# Replacements in an antibody Fv against glutamine synthetase and cystathionine beta-lyase binding protein

An arginine flanked by two acidic residues stood out on a helix of the target, glutamine synthetase and cystathionine beta-lyase binding protein. The starting antibody Fv covered this helix with its heavy chain and reached the adjoining strand with its light chain. All structures were generated by a model, and effects on binding were predicted by scoring them, not measured.

Target sequence: MPTFIVLSTLTDDGAETLVKNPERIKEVNQELERDFGVRVVAQYAVLGPYDFVNVVEAEDAATVARAMLHLASRGSVKTMTLEAIPVADLIARLK

Starting design: VH: QVQLVQSGAEVKKPGASVKVSCKGSGYTFTDAYMHWVRQAPGQRLEWIGEISPRYGRTKYNQKFKGRVTLTVDISASTAYMELSSLRSEDTAVYYCARELSTGDRNMDIWGQGTLVTVSS VL: DVVMTQSPLSLPVTPGEPASISCRSSQSLYSQIYENLLNWYLQKPGQSPQLLIYGASNRASGVPDRFSGSGSGTDFTLKISRVEAEDVGVYYCMQHLQSPLTFGQGTKVEIK

Residues were numbered sequentially along each chain, not by an antibody scheme; the arginine was target R34. Each step began from the best design so far and was compared with it.

## Step 1: light-chain Q32L

Light-chain Q32, in CDR-L1, rested against target A42 and hydrogen-bonded to the backbone of Q43. The predicted effect of replacing it with leucine was strongly negative. The Fv could no longer be placed reliably, possibly because leucine lacks an amide to bond with the strand.

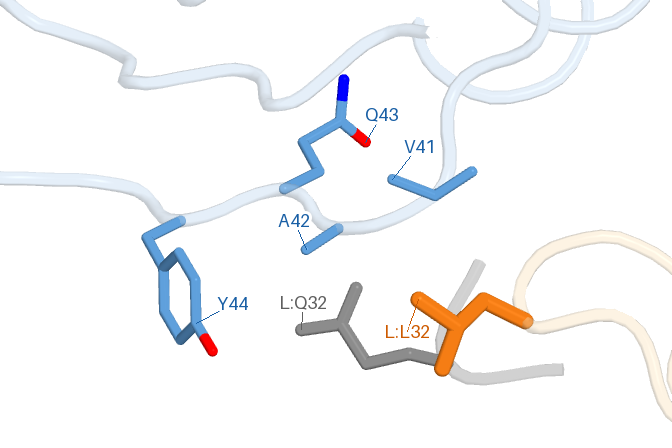
Light-chain Q32L is shown beside target V41, A42, Q43 and Y44, with the old side chain gray, the new one orange and target residues blue. Throughout, dashed lines are the polar contacts of just the one model drawn; the discussion ignores those that don't recur across predictions.

## Step 2: heavy-chain E50W

Tryptophan replaced heavy-chain E50, a CDR-H2 residue that formed a salt bridge with target R34. The variant was superior by the score and became the best design so far. W50 packed against R34, which also gained a hydrogen bond from light-chain H96. An indole ring offers arginine a broad surface and cation–π attraction, which may have been worth more than a second salt bridge alongside that of heavy-chain E99.

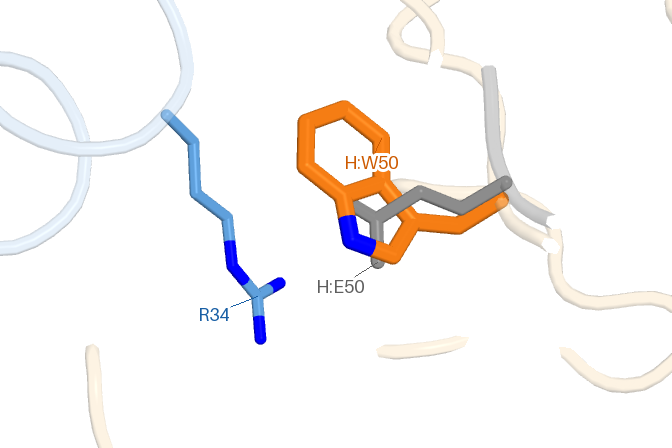
Heavy-chain E50W is shown with target R34.

## Step 3: heavy-chain L100P

Heavy-chain L100, in CDR-H3, only grazed target Q30 and was changed to proline. The predicted effect was neutral, and the replacement was not kept. The backbones of heavy-chain P100 and G103 both bonded to Q30, but hydrogen bonds from heavy-chain R105 to Q30 and from heavy-chain Y55 to target E31 disappeared. Gains and losses seemingly cancelled.

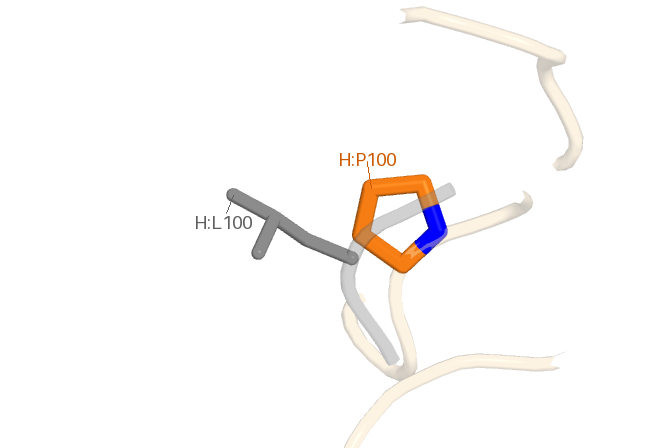
Heavy-chain L100P is shown, with no target residue near enough to draw.

## Step 4: heavy-chain Y33F and T102V

Phenylalanine replaced heavy-chain Y33, which lay against target Q30 and R34 from CDR-H1 and hydrogen-bonded to D35. Valine replaced heavy-chain T102, whose backbone bonded to that of target E27. The pair was about level by the score and was set aside. Both hydrogen bonds went, but F33 packed against target Q30, E31 and R34, suggesting that the ring mattered more than its hydroxyl.

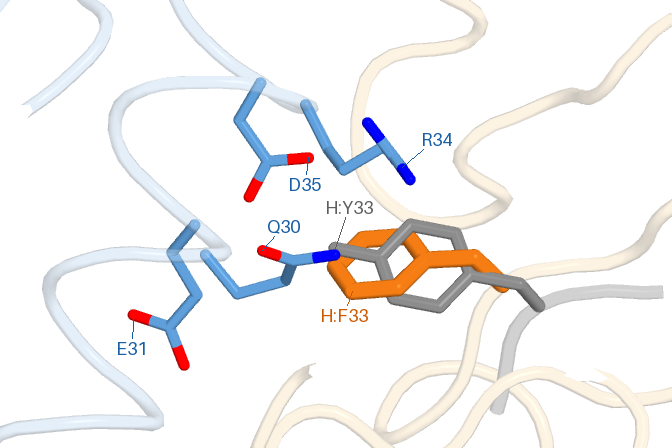
Heavy-chain Y33F is shown with target Q30, E31, R34 and D35.

## Step 5: heavy-chain Y33H

Heavy-chain Y33, in contact with target Q30, R34 and D35, was next changed to histidine. This design was far inferior by the score. No dependable binding arrangement emerged; the smaller, more polar ring was probably a poor substitute against the helix.

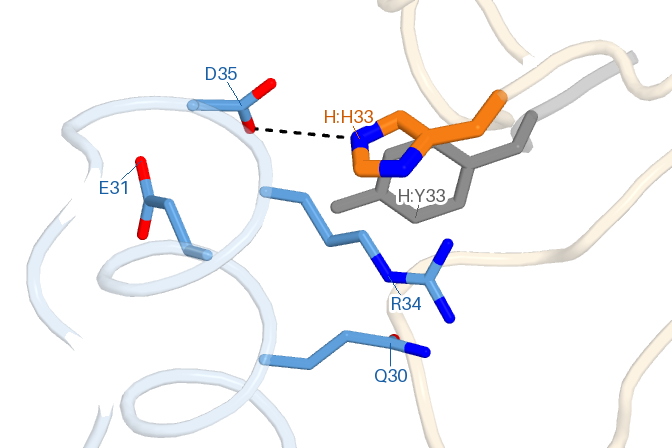
Heavy-chain Y33H appears beside target Q30, E31, R34 and D35.

## Step 6: heavy-chain L100S and G103D

In CDR-H3, heavy-chain L100 became serine and G103 became aspartate. Both had brushed target Q30, and the glycine also K26 and E27. The predicted effect was negative. D103 packed against target K26 and Q30, and both new residues bonded to Q30, while heavy-chain R105 lost its bond there and light-chain I33 left target N29. Burying a charge or losing glycine's flexibility may have outweighed the new contacts, although neither replacement was tested alone.

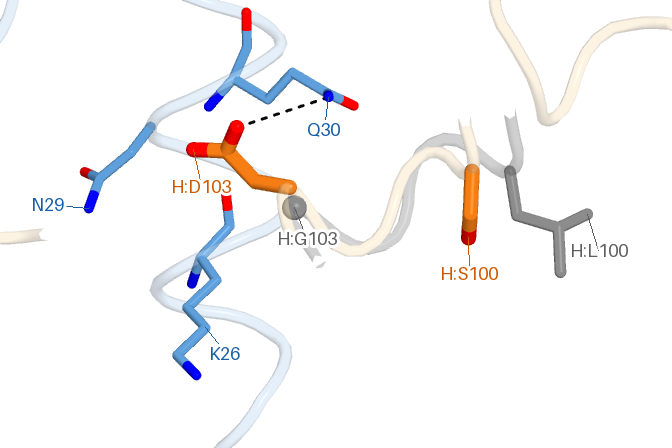
Heavy-chain G103D and L100S are shown with target K26, N29 and Q30.

## Step 7: heavy-chain E99D

Heavy-chain E99, in CDR-H3, hydrogen-bonded to target Q30 and formed a salt bridge with R34. Shortening it to aspartate gave a design inferior by the score. The salt bridge survived, but the bond to Q30 did not, and heavy-chain R105 lost its links to target Q30 and E33. Glutamate's extra methylene apparently let one side chain serve two partners.

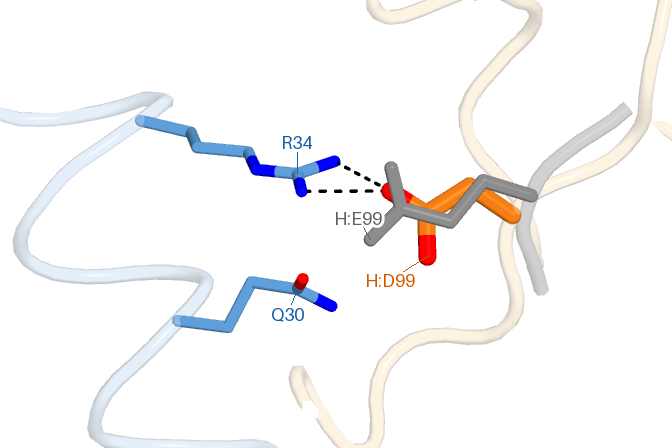
Heavy-chain E99D is drawn with target Q30 and R34.

## Step 8: heavy-chain Y33S and Y55D

Serine replaced heavy-chain Y33, which touched target Q30, R34 and D35. Aspartate replaced heavy-chain Y55, a CDR-H2 residue that packed against target E31, D35 and F36 and bonded to E31 and R74. Together they had a large negative predicted effect. The placement of the Fv became uncertain, plausibly because two rings were removed and an acid was introduced opposite an acidic patch.

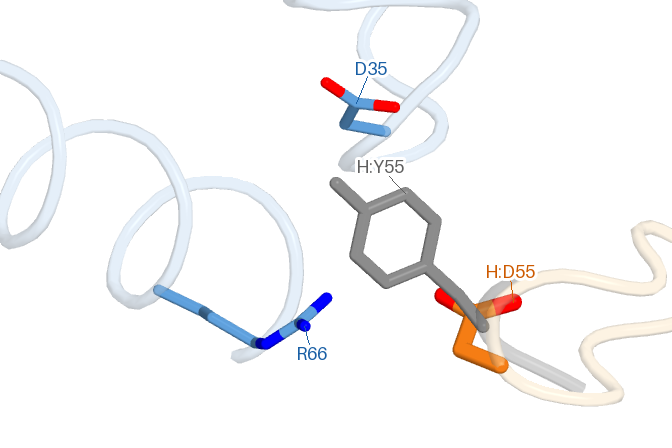
Heavy-chain Y55D is shown with target D35 and R66, with the old binder laid onto the new pose.

## Step 9: heavy-chain Y55H

Heavy-chain Y55, the neighbour of target E31, D35, F36 and R74, was changed to histidine alone. The result was comparable by the score, and tyrosine stayed. H55 gave up the other contacts but packed against D35 and hydrogen-bonded to it, which may have compensated.

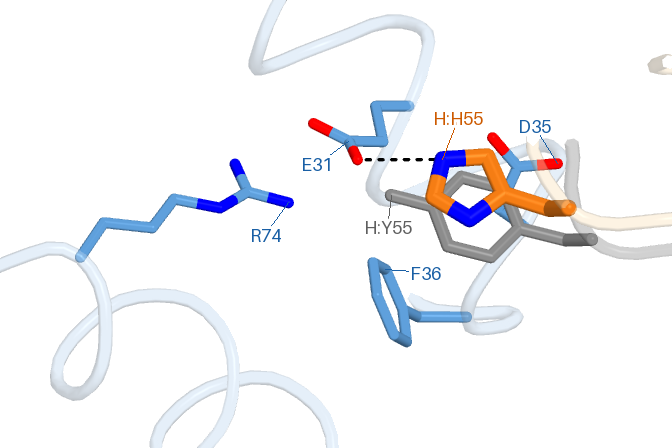
Heavy-chain Y55H is shown among target E31, D35, F36 and R74.

## Step 10: heavy-chain E99D and S101L

Heavy-chain E99, the partner of target Q30 and R34, became aspartate, while heavy-chain S101, in faint contact with target E27 and Q30, became leucine. The predicted effect was strongly negative. D99 kept the salt bridge to R34 and L101 packed against E27, but heavy-chain residues 33, 99 and 105 all lost contacts with Q30. Since E99D alone had cost less, leucine seemed to add to the penalty in this loop.

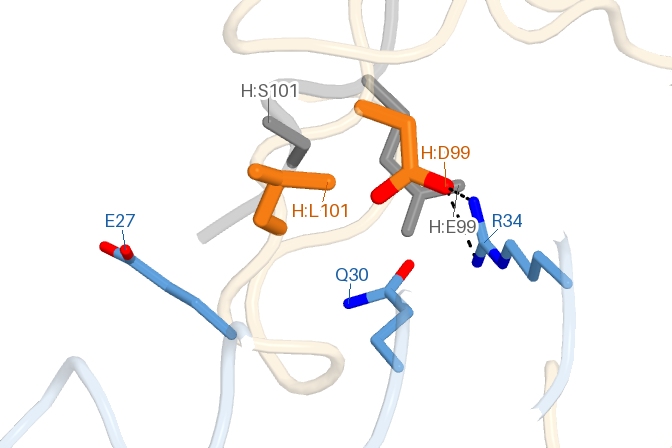
Heavy-chain S101L and E99D are shown with target E27, Q30 and R34.

## Step 11: heavy-chain T102W and light-chain I33H

Tryptophan replaced heavy-chain T102, which shared a backbone hydrogen bond with target E27. Histidine replaced light-chain I33, which sat against target N29, V40, A42 and Q43. By the score, the pair was far inferior. The complex had no trustworthy arrangement; crowding in CDR-H3, loss of nonpolar packing on the strand, or both could have been responsible.

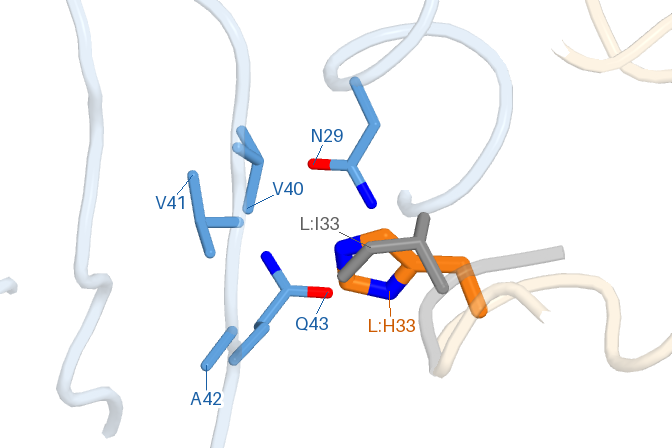
Light-chain I33H is drawn with target N29, V40, V41, A42 and Q43.

## Step 12: heavy-chain W50E and S101L

Heavy-chain W50, lying against target R34, reverted to glutamate, and heavy-chain S101, which skimmed target E27 and Q30, became leucine. The predicted effect was negative. The salt bridge to R34 returned, the bond from light-chain H96 vanished, and leucine made only marginal contact. This mirrored step 2, so the loss of tryptophan was the likelier cause.

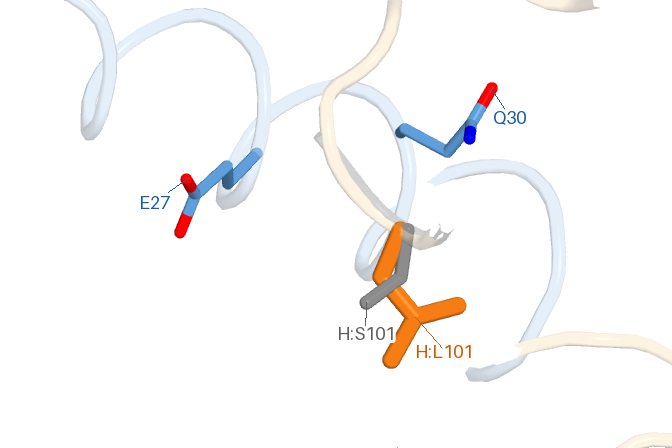
Heavy-chain S101L is shown with target E27 and Q30.

## Step 13: heavy-chain Y33R and W50F

Heavy-chain Y33 became arginine and W50 became phenylalanine. Both had packed against target R34, and the tyrosine also engaged Q30 and D35. The variant proved far inferior by the score. It could not be positioned with confidence, perhaps because the new arginine repelled R34, though the smaller ring at position 50 may have contributed.

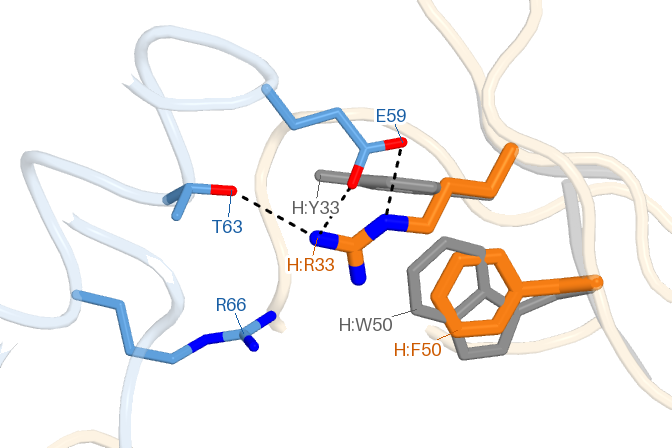
Heavy-chain Y33R and W50F are shown with target E59, T63 and R66, with the old binder laid onto the new pose.

## Step 14: heavy-chain L100P and T102S

Proline replaced heavy-chain L100, which scarcely reached target Q30, and serine replaced heavy-chain T102, which was backbone-bonded to target E27. The predicted effect was positive, and both replacements were carried forward. The bond to E27 was lost, while the backbones of heavy-chain P100 and G103 bonded to Q30. Proline alone had made those bonds without benefit, so the serine apparently mattered, by itself or with proline. Removing threonine's branch may have eased the loop, but the contacts did not settle this.

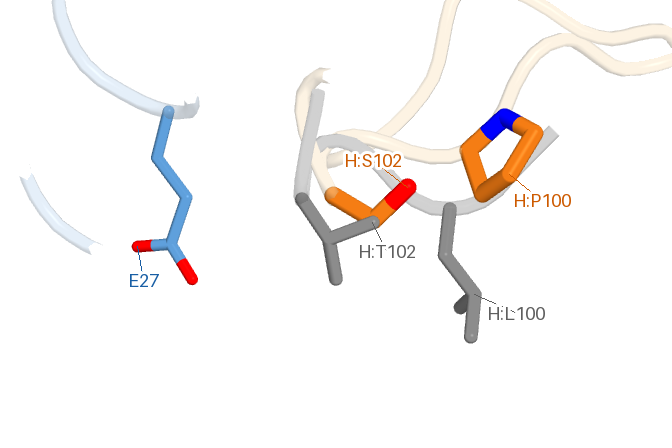
Heavy-chain T102S and L100P appear with target E27.

## Step 15: heavy-chain S101E

Heavy-chain S101, still only grazing target E27 and Q30, was changed to glutamate. The design was inferior by the score. The new carboxylate lay near target D35, and repulsion probably outweighed a salt bridge gained between D35 and heavy-chain R54.

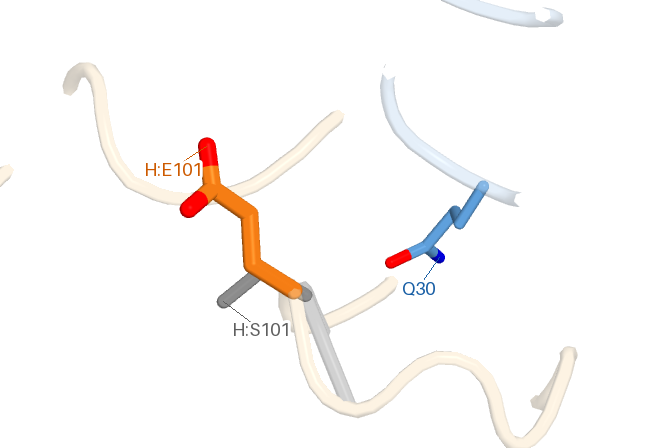
Heavy-chain S101E is shown with target Q30.

## Step 16: heavy-chain D31K and S101L

Lysine replaced heavy-chain D31, a CDR-H1 residue without lasting target contact, and leucine replaced heavy-chain S101, at the fringe of target E27 and Q30. The predicted effect was positive, making this the best design so far. L101 packed against target E27, Q30 and E31, and the backbones of heavy-chain S102 and D104 bonded to Q30, although D104 lost its salt bridge to target K26.

Leucine may have fitted the loop containing P100 and S102 better than the loops of steps 10 and 12. K31 made no consistent contact, but its charge could have complemented the acidic helix, so the credit could not be divided.

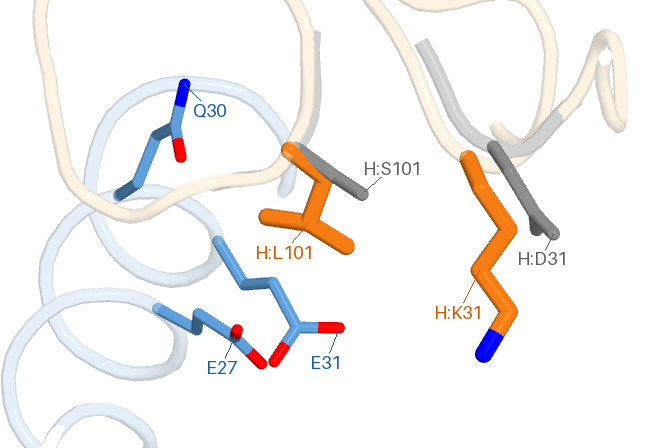
Heavy-chain S101L and D31K are shown with target E27, Q30 and E31.

## Step 17: heavy-chain Y55R and light-chain L97G

Heavy-chain Y55, now resting on target D35 and F36, became arginine. Light-chain L97, in CDR-L3, whose backbone bonded to target R39, became glycine. The predicted effect was negligible, and neither was retained. R55 preserved the packing but approached the like charge of target R66, and the bond to R39 was lost. Salt bridges from heavy-chain R54 and D104 to target D35 and K26, respectively, may have offset these costs.

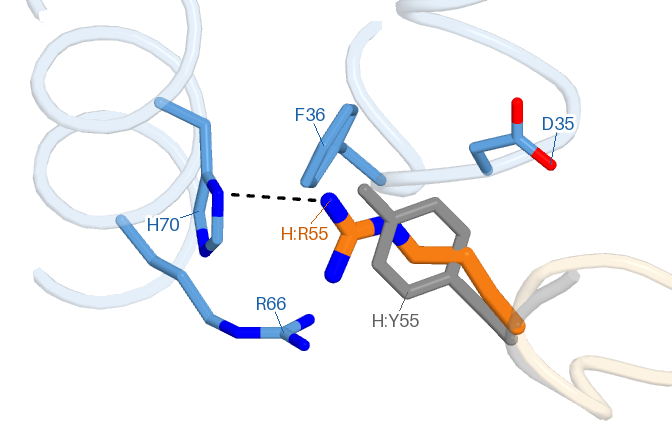
Heavy-chain Y55R is drawn with target D35, F36, R66 and H70.

## Step 18: heavy-chain G103S and light-chain L97I

Serine replaced heavy-chain G103 and isoleucine replaced light-chain L97, whose backbones had bonded to target Q30 and R39, respectively. The pair was far inferior by the score. Both bonds disappeared, as did those from heavy-chain R57 to the backbone of target E33 and R34. Either replacement could have restricted the shape of its loop, one by removing glycine and the other by branching close to the backbone.

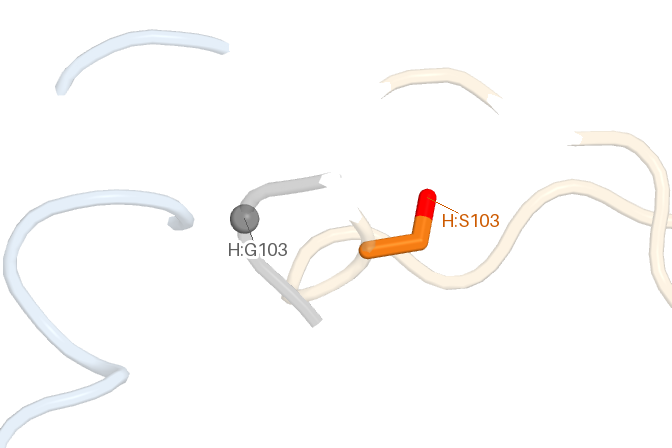
Heavy-chain G103S is shown with the old binder laid onto the new pose and no target residue near enough to draw.

## Heavy-chain D31K, E50W, L100P, S101L and T102S together

The best design overall came from step 16 and carried these five replacements, with the light chain unchanged. It was far superior to the start by the score, and its interface was predicted with confidence.

Final design: VH: QVQLVQSGAEVKKPGASVKVSCKGSGYTFTKAYMHWVRQAPGQRLEWIGWISPRYGRTKYNQKFKGRVTLTVDISASTAYMELSSLRSEDTAVYYCAREPLSGDRNMDIWGQGTLVTVSS VL: DVVMTQSPLSLPVTPGEPASISCRSSQSLYSQIYENLLNWYLQKPGQSPQLLIYGASNRASGVPDRFSGSGSGTDFTLKISRVEAEDVGVYYCMQHLQSPLTFGQGTKVEIK

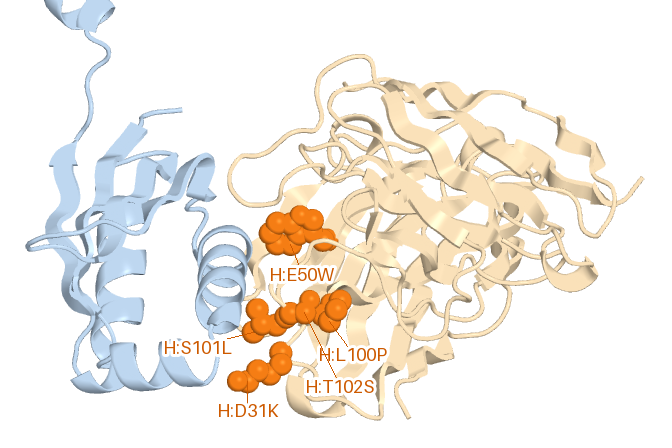
The whole final complex is shown with the target pale blue, the binder pale orange and the side chains that differ from the start as orange spheres.

## What the predictions favored

The modelled interface centred on target R34 and Q30. Around R34, the predictions favored tryptophan at heavy-chain position 50, a six-membered aromatic ring at 33, and glutamate at 99, long enough to reach Q30 as well. Q30 drew hydrogen bonds from the CDR-H3 backbone, and the preferred loop held heavy-chain P100, L101, S102 and G103. Leucine featured in a gain only with that proline and serine in place, and alongside heavy-chain K31.

On the target strand, the favored design kept a hydrogen-bonding amide at light-chain position 32 and a nonpolar side chain at 33. Heavy-chain position 55 was more permissive, accepting histidine or, in a paired replacement, arginine against target D35.

The predictions disfavored histidine at heavy-chain 33, a shorter acid at 99, glutamate at 101, and leucine at light-chain 32. Paired replacements argued, less decisively, against serine or arginine at heavy-chain 33, aspartate at 55, tryptophan at 102, loss of glycine at 103, and histidine at light-chain 33.